# Side-chain chemistry of a minibinder against the toxin Doc

The site on the toxin Doc poses a problem of mixed chemistry. Its helices present valines, a phenylalanine and a methionine among lysines and arginines, so a binder must cover nonpolar surface while accommodating the charges beside it. All structures and outcomes described here are computed predictions, and none has been measured.

The target sequence is MRWIEINTVKEIHRRVIKVTGGIDAIRDESLLESAVLVPLATFGGRDLYPDLLTKVAVLLERLTNNHPFVDGNKRTAFVAAATVLKDNGLDLRASQQEVVEFMLAVAEGRLEFKNIKGWIEAHI

The starting binder, of 64 residues, is FLDEFKEILEDFKDEISEKISIEDFKDAFAFDLYEFIYDYRDEPDDDDFDEMNELFEEFLEEYR

Computed backbone of the complex, before any changes:
Amino acid sequence: MRWIEINTVKEIHRRVIKVTGGIDAIRDESLLESAVLVPLATFGGRDLYPDLLTKVAVLLERLTNNHPFVDGNKRTAFVAAATVLKDNGLDLRASQQEVVEFMLAVAEGRLEFKNIKGWIEAHI
Amino acid sequence: FLDEFKEILEDFKDEISEKISIEDFKDAFAFDLYEFIYDYRDEPDDDDFDEMNELFEEFLEEYR
């Protein structure tokens, strides 16, 4: 399993903001680090999130909702999640409308990480 | 790579069948960019991304 580095998430953020606009600033560095590292957490020597898609779902939810950046948290969260999937040989296939509706549901707190995982499974 | 970016913009325009808010437009386009960002992740220069922003903003003005 290949995972994403914190600096890669920062670069993704910088790039999406460069293209689409917004404030290029980190609001809370600790929340950014947590979003990237918590999916890898263990308890009692066992992964809290044992599979790739569960880990990706947690990453996406935290980047979206913990707001580590001033702007572009949704954009960065989706691109970071898709990057991890692609690094592991998986490509998301969803219409633009499906992605927009999904990310709005994530951002509104209507989806927990298992619902997010289910959506990803349905679109790879 | 600018030609590929322009192609992404045109494909995105064709996929949008109804007007949406400017913020939703920006989010939707960024979601379409992930393969481009992935494919060009090793590109060195912020000036190229500045040119992409100029193209995006011109397209956004036409959408309004």

In the starting model, the binder's second helix lies against Doc's Lys74 to Asp87, its third against Doc's Arg14 to Thr20, and its first touches Doc's Val19 and Gln96. Each design is built on and compared with the current lead, initially this starting binder. All substitutions are in the binder, and target residues are marked as Doc's.

1. F12I/D27Y/F56Q replaces Phe12 (first helix), which rests on Doc's Gln96; Asp27 (second helix), salt-bridged to Doc's Lys74 and Arg75; and Phe56 (third helix), which covers Doc's Thr20. The combination is predicted to be very harmful. No reliable pose emerges, so new contacts cannot be read, although losing two aromatic rings and an acid together is a plausible cause.

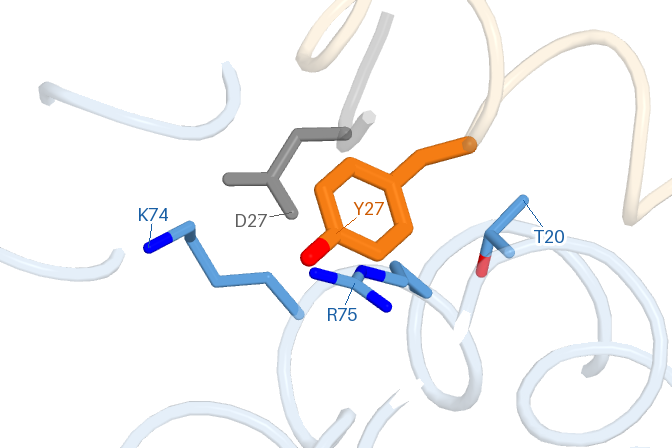
D27Y, overlaid on the earlier pose near Doc's Thr20, Lys74 and Arg75, with the old side chain gray, the new one orange and the target's residues blue. In every panel, a dashed line is a polar contact in that particular model; some don't hold up in repeat predictions, and the text doesn't count them.

2. F31Y/P44L/F49L alters Phe31 (second helix), lying on Doc's Phe78 and Val99; Pro44, a loop residue without a steady contact; and Phe49 (third helix), against Doc's Arg15, Lys18 and Val19. This design is predicted to be very helpful and becomes the current lead. Tyr31 additionally reaches Doc's Lys74, Val100 and Met103, Leu44 grazes Doc's Arg15, and Leu49 gives up Doc's Val19. Broader burial of the ring may contribute, but the three effects cannot be separated.

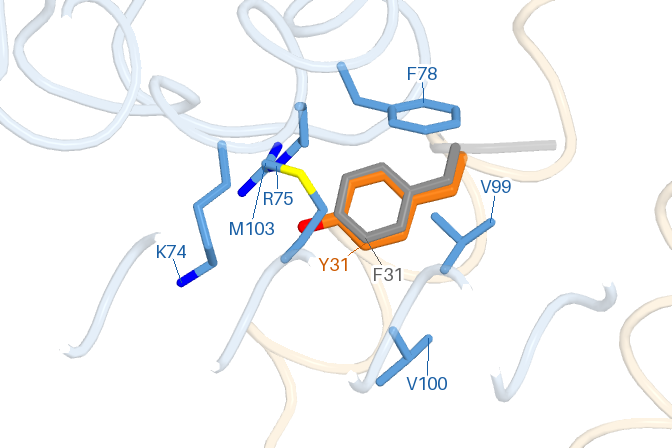
F31Y among Doc's Lys74, Arg75, Phe78, Val99, Val100 and Met103.

3. F5K/F12Q/D27E makes polar the first-helix residues touching Doc's Val19 and Gln96, and lengthens the acid paired with Doc's Lys74 and Arg75. The predicted effect is severely harmful. Neither Lys5 nor Gln12 holds a steady contact, and Glu27 bridges only to Doc's Lys74. Lost packing and poorer charge pairing probably both count.

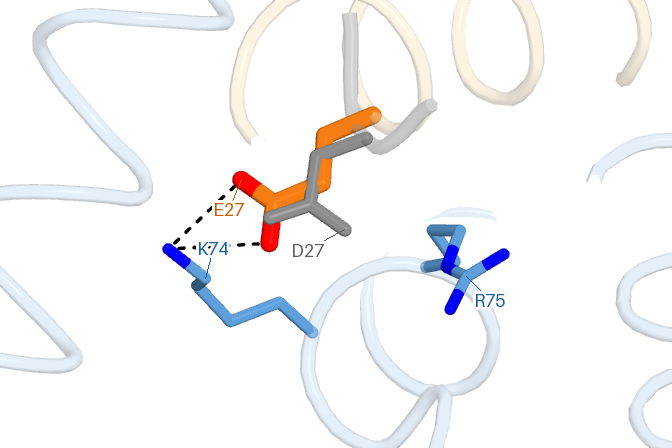
D27E beside Doc's Lys74 and Arg75.

4. Y31F/L49F restores phenylalanine in place of Tyr31, in the pocket around Doc's Phe78, and Leu49, on Doc's Arg15 and Lys18. The reversion is predicted to be harmful. Phe31 keeps all the tyrosine's partners, so the wider reach does not require the hydroxyl, and Phe49 regains Doc's Val19. The contacts leave the decline unexplained.

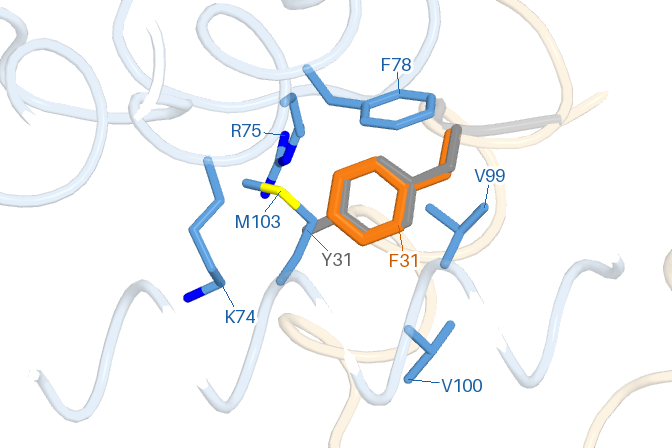
Y31F with Doc's Lys74, Arg75, Phe78, Val99, Val100 and Met103.

5. E23Q/F56I neutralizes Glu23 (second helix), salt-bridged to Doc's Arg75, and exchanges the ring on Doc's Thr20 for a branched chain. Together they are predicted to be very harmful. Gln23 only brushes the arginine, while Ile56 moves to Doc's Val19. Either the missing charge or the altered packing could be responsible.

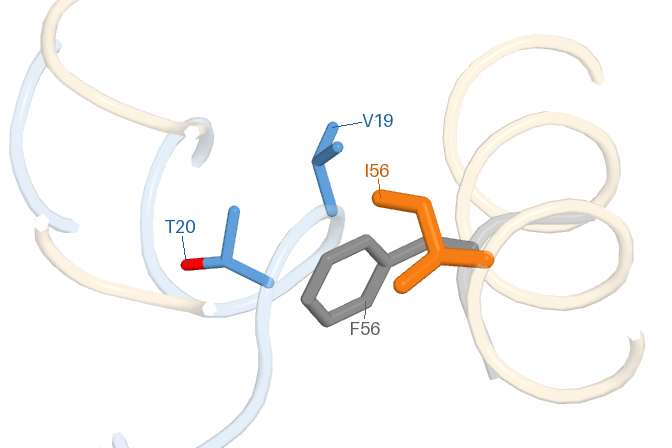
F56I near Doc's Val19 and Thr20.

6. K26R/Y31F changes Lys26 (second helix), which leans on Doc's Thr20 and Arg75, and removes the hydroxyl of Tyr31 in the pocket around Doc's Phe78. The pair is predicted to be harmless but no improvement, and the current lead stands. Arg26 hydrogen-bonds to the backbone of Doc's Thr20, and Phe31 preserves the pocket contacts. Either ring may suffice, unless opposing effects cancel.

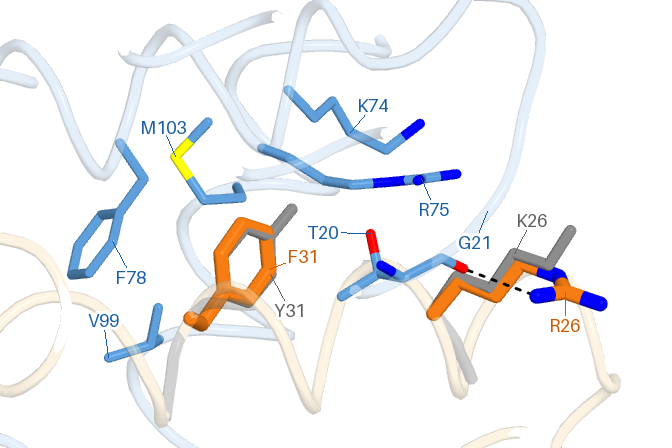
Y31F and K26R with Doc's Thr20, Gly21, Lys74, Arg75, Phe78, Val99 and Met103.

7. D27N/F56L removes the charge facing Doc's Lys74 and Arg75 and the ring over Doc's Thr20. The result is predicted to be harmful. Leu56 still meets the threonine, but Asn27 offers only a hydrogen bond to the arginine. A neutral amide is probably a poor substitute for a carboxylate between two cations, though the leucine may share the blame.

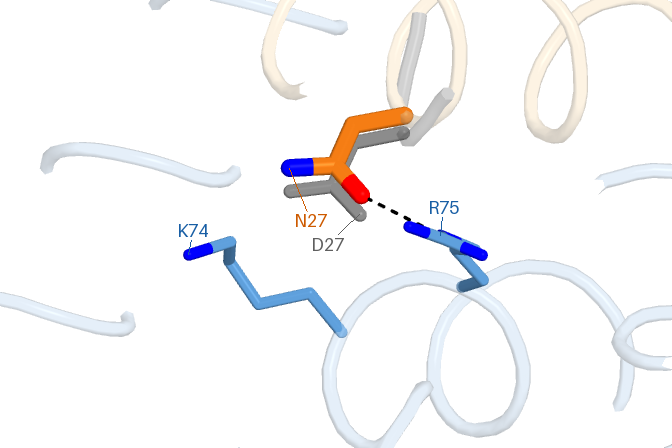
D27N facing Doc's Lys74 and Arg75.

8. E15T/D27A shortens Glu15 (first helix), hydrogen-bonded to Doc's Gln96, and Asp27, the partner of Doc's Lys74 and Arg75. A harmful effect is predicted. Thr15 touches the glutamine without bonding, Ala27 makes only glancing contacts, and Tyr31 loses Doc's Val100 and Met103. The binder's Asp24 picks up Doc's Lys74, apparently without compensating.

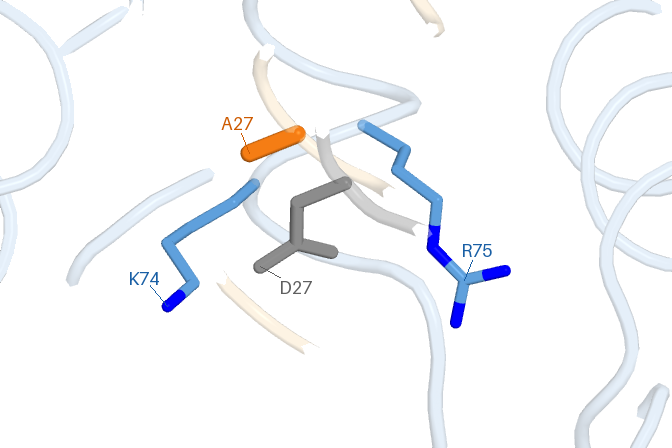
D27A next to Doc's Lys74 and Arg75.

9. K26P/A30G/D50L replaces Lys26, on Doc's Thr20 and Arg75; Ala30 (second helix), also on that arginine; and Asp50 (third helix), salt-bridged to Doc's Lys18. This set is predicted to be strongly harmful, and no dependable pose is obtained. Proline and glycine both tend to destabilize helices, which may compound the removal of the acid.

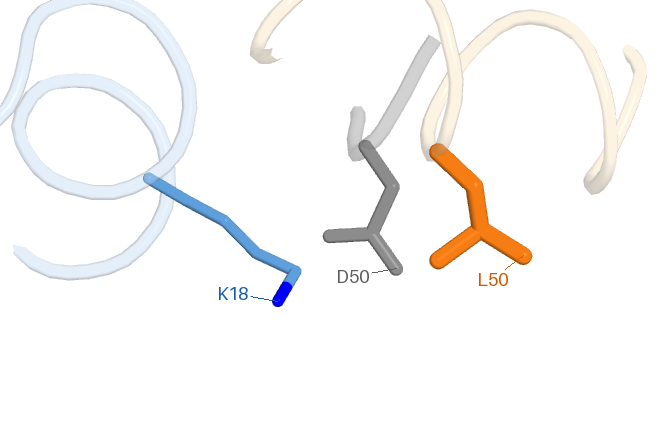
D50L, overlaid on the earlier pose beside Doc's Lys18.

10. F12E/E15K/F29L changes two residues contacting Doc's Gln96, along with Phe29 (second helix), which skims Doc's Val19 and Thr20. The design is predicted to be harmful. Glu12 hydrogen-bonds to the glutamine, Lys15 lies against it, and Leu29 settles on the threonine. Since contacts persist, the cause is unclear; the lost rings may also have supported the binder's fold.

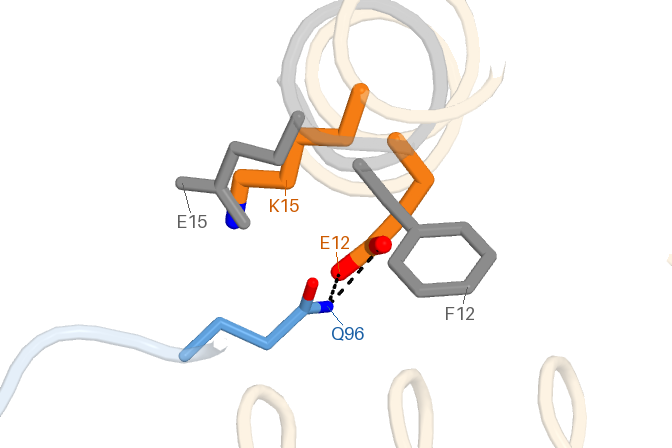
E15K and F12E around Doc's Gln96.

11. F29Y/Y31A adds a hydroxyl to the ring near Doc's Val19 and Thr20, and removes the ring from the pocket around Doc's Phe78. The prediction is a very harmful change. Tyr29 rests on the threonine, while Ala31 retains only Doc's Phe78 and Val99. An underfilled pocket is the likeliest explanation, as a methyl group buries little surface.

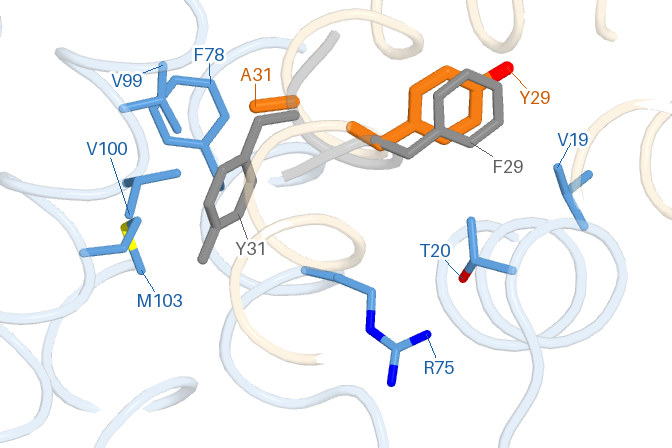
Y31A and F29Y with Doc's Val19, Thr20, Arg75, Phe78, Val99, Val100 and Met103.

12. S17T/M52L changes Ser17, a loop residue with no steady target contact, and Met52 (third helix), which meets Doc's Val19. These substitutions are predicted to be helpful and enter the current lead. Thr17 stays off the target, Leu52 keeps the valine, and the binder's Ile37 gains Doc's Val79. The less flexible leucine may pack more economically, although the contacts say little.

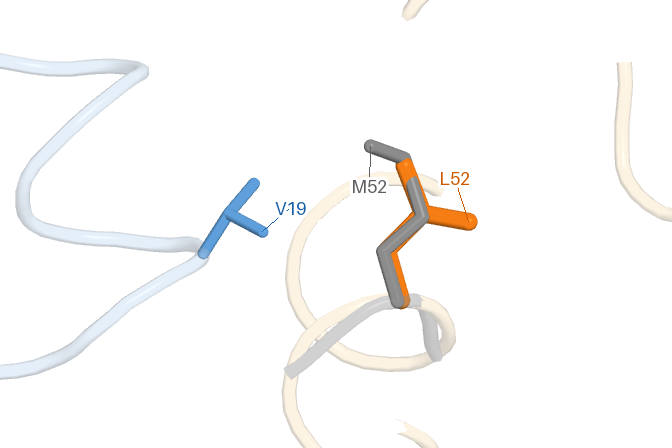
M52L against Doc's Val19.

13. F12L/D27N/Y38W alters the ring on Doc's Gln96, the acid at Doc's Lys74 and Arg75, and Tyr38 (second helix), which lies along Doc's Thr83 and Lys86 and hydrogen-bonds to Doc's Asp87. The three are predicted to be very harmful. Leu12 keeps its partner, but Asn27 forms no salt bridges, and Trp38 turns toward Doc's Thr8, Glu11, Ile12 and Arg15. Its new packing seemingly cannot repay the polar pairings lost.

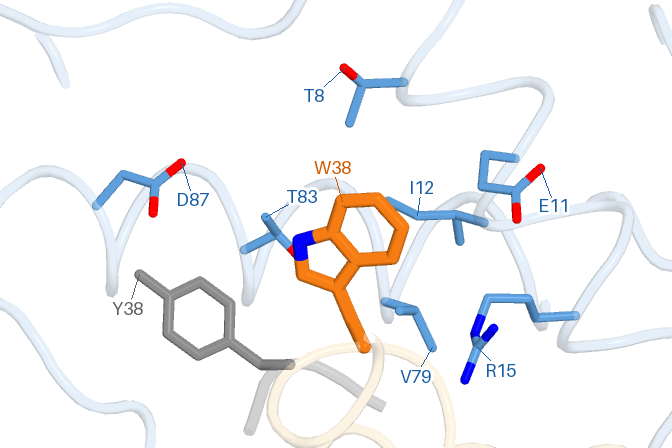
Y38W among Doc's Thr8, Glu11, Ile12, Arg15, Val79, Thr83 and Asp87.

14. E35S/L52R replaces Glu35 (second helix), salt-bridged to Doc's Lys86 though close to Doc's Asp91, and Leu52, on Doc's Val19. The outcome is predicted to be severely harmful. Neither new side chain holds a steady contact. Any relief of acid–acid repulsion appears outweighed by losing a salt bridge and a nonpolar contact.

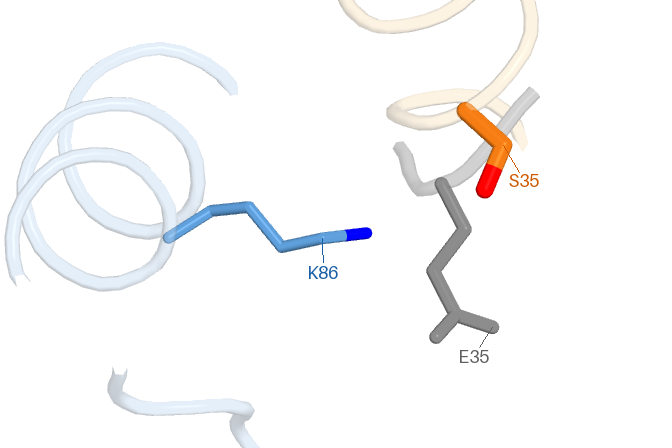
E35S near Doc's Lys86.

15. E15S/K26R shortens the residue bonded to Doc's Gln96 and puts arginine where lysine meets Doc's Thr20 and Arg75. Predicted to be helpful, this design becomes the current lead. Ser15 preserves the hydrogen bond, and Arg26 bonds to the backbone of Doc's Thr20 while touching Doc's Gly21 and Arg75. Guanidinium suits backbone carbonyls, but K26R brought no net gain in design 6, so the serine may matter too.

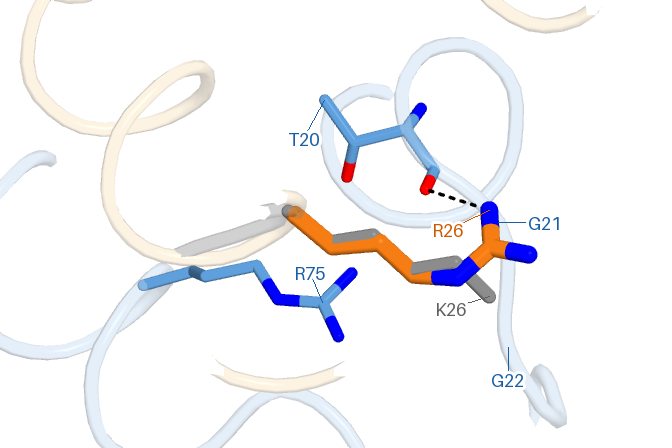
K26R with Doc's Thr20, Gly21, Gly22 and Arg75.

16. Y31F/Y34H/I37L changes three second-helix residues: Tyr31, in its pocket; Tyr34, on Doc's Phe78, Val79 and Ala82 and bonded to the backbone of Doc's Leu92; and Ile37, on Doc's Val79. The net effect is predicted to be harmless, without displacing the current lead. Phe31 fills the pocket, His34 keeps the packing but not the bond, and Leu37 just grazes Doc's Val16 and Val79. The rings seem to matter more than their hydroxyls.

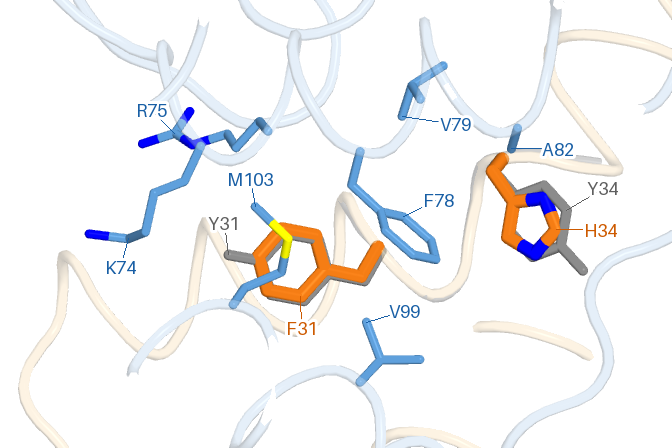
Y31F and Y34H with Doc's Lys74, Arg75, Phe78, Val79, Ala82, Val99 and Met103.

17. Y38T/F56N removes the tyrosine spanning Doc's Thr83, Lys86 and Asp87 and the phenylalanine over Doc's Thr20. This is predicted to be very harmful. Thr38 reaches only Doc's Thr83, and Asn56 bonds to the backbone of Doc's Val19. New salt bridges from the binder's Asp39 and Arg41 apparently cannot replace what the two rings supplied.

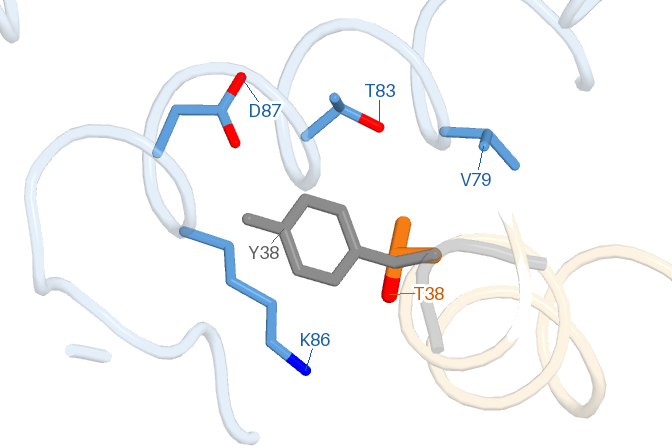
Y38T near Doc's Val79, Thr83, Lys86 and Asp87.

18. D24L/Y34H changes Asp24 (second helix), which has no steady contact, and Tyr34, which covers Doc's Phe78, Val79 and Ala82 and bonds to the backbone of Doc's Leu92. The pair is predicted to be helpful and is carried forward. Leu24 reaches Doc's Val100, while His34 retains the packing without the bond. Extending the nonpolar patch is a plausible source of the gain, though neither substitution is tested alone.

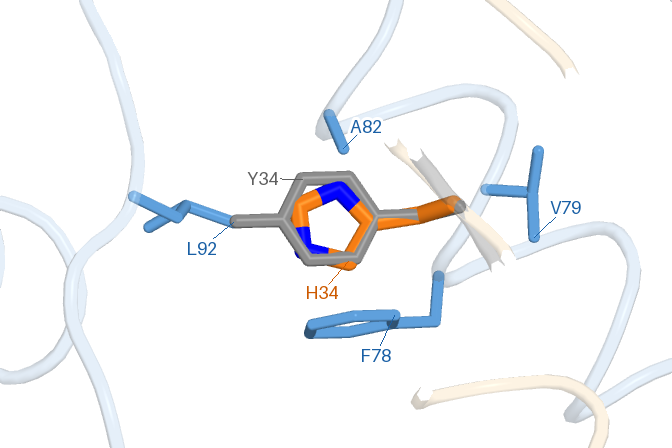
Y34H with Doc's Phe78, Val79, Ala82 and Leu92.

19. A28L/F29L enlarges Ala28 (second helix), in faint contact with Doc's Gln96 and Val100, and replaces the ring on Doc's Thr20. The change is predicted to be harmful. Both leucines engage those partners, but Phe12 loses Doc's Gln96, and Tyr31 loses Doc's Lys74 and Arg75. Added bulk may displace its neighbors, or Phe29 may be needed, since every design replacing it fares worse.

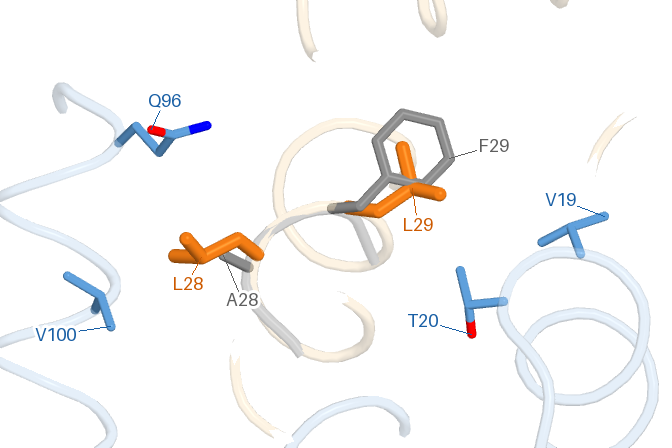
A28L and F29L with Doc's Val19, Thr20, Gln96 and Val100.

Design 18 is the best overall, with a confidently modelled interface and a large predicted improvement over the start. It carries E15S/S17T/D24L/K26R/F31Y/Y34H/P44L/F49L/M52L.

Its sequence is FLDEFKEILEDFKDSITEKISIELFRDAFAYDLHEFIYDYRDELDDDDLDELNELFEEFLEEYR

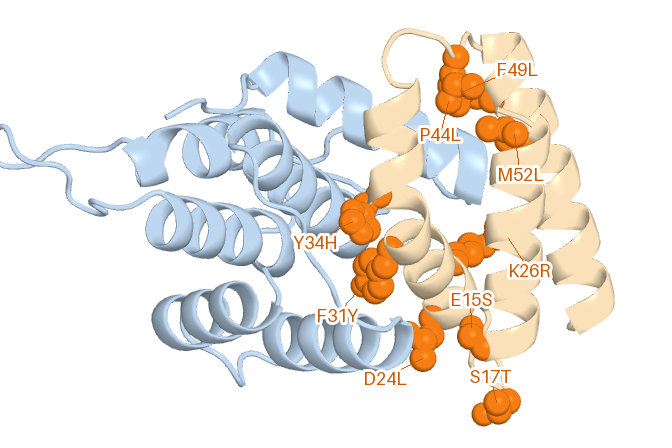
The final complex, with Doc pale blue, the binder pale orange and side chains that differ from the start shown as orange spheres.

Because substitutions always came in groups, the preferences at single positions remain inferences. The predictions favor an interface centered on the binder's second helix, with tyrosine or phenylalanine at 31 in the pocket of Doc's Phe78, Val99, Val100 and Met103, and leucine at 24 extending that patch. Position 34 accepts histidine or tyrosine over Doc's Val79 and Ala82, while Tyr38 combines packing with a hydrogen bond to Doc's Asp87. Around Doc's Val19 and Thr20, they favor phenylalanines at 5, 29 and 56, leucine at 52 and arginine at 26. Phe12 and Ser15 serve Doc's Gln96.

The favored binder also meets Doc's cations with acids, most consistently Asp27 at Doc's Lys74 and Arg75, with Glu35 at Doc's Lys86, Asp46 at Doc's Arg14 and Asp50 at Doc's Lys18. The predictions argue against neutralizing or lengthening Asp27, shrinking the ring at 31, replacing Phe12, Tyr38 or Phe56, placing charges against Doc's Val19, and putting proline or glycine within the second helix.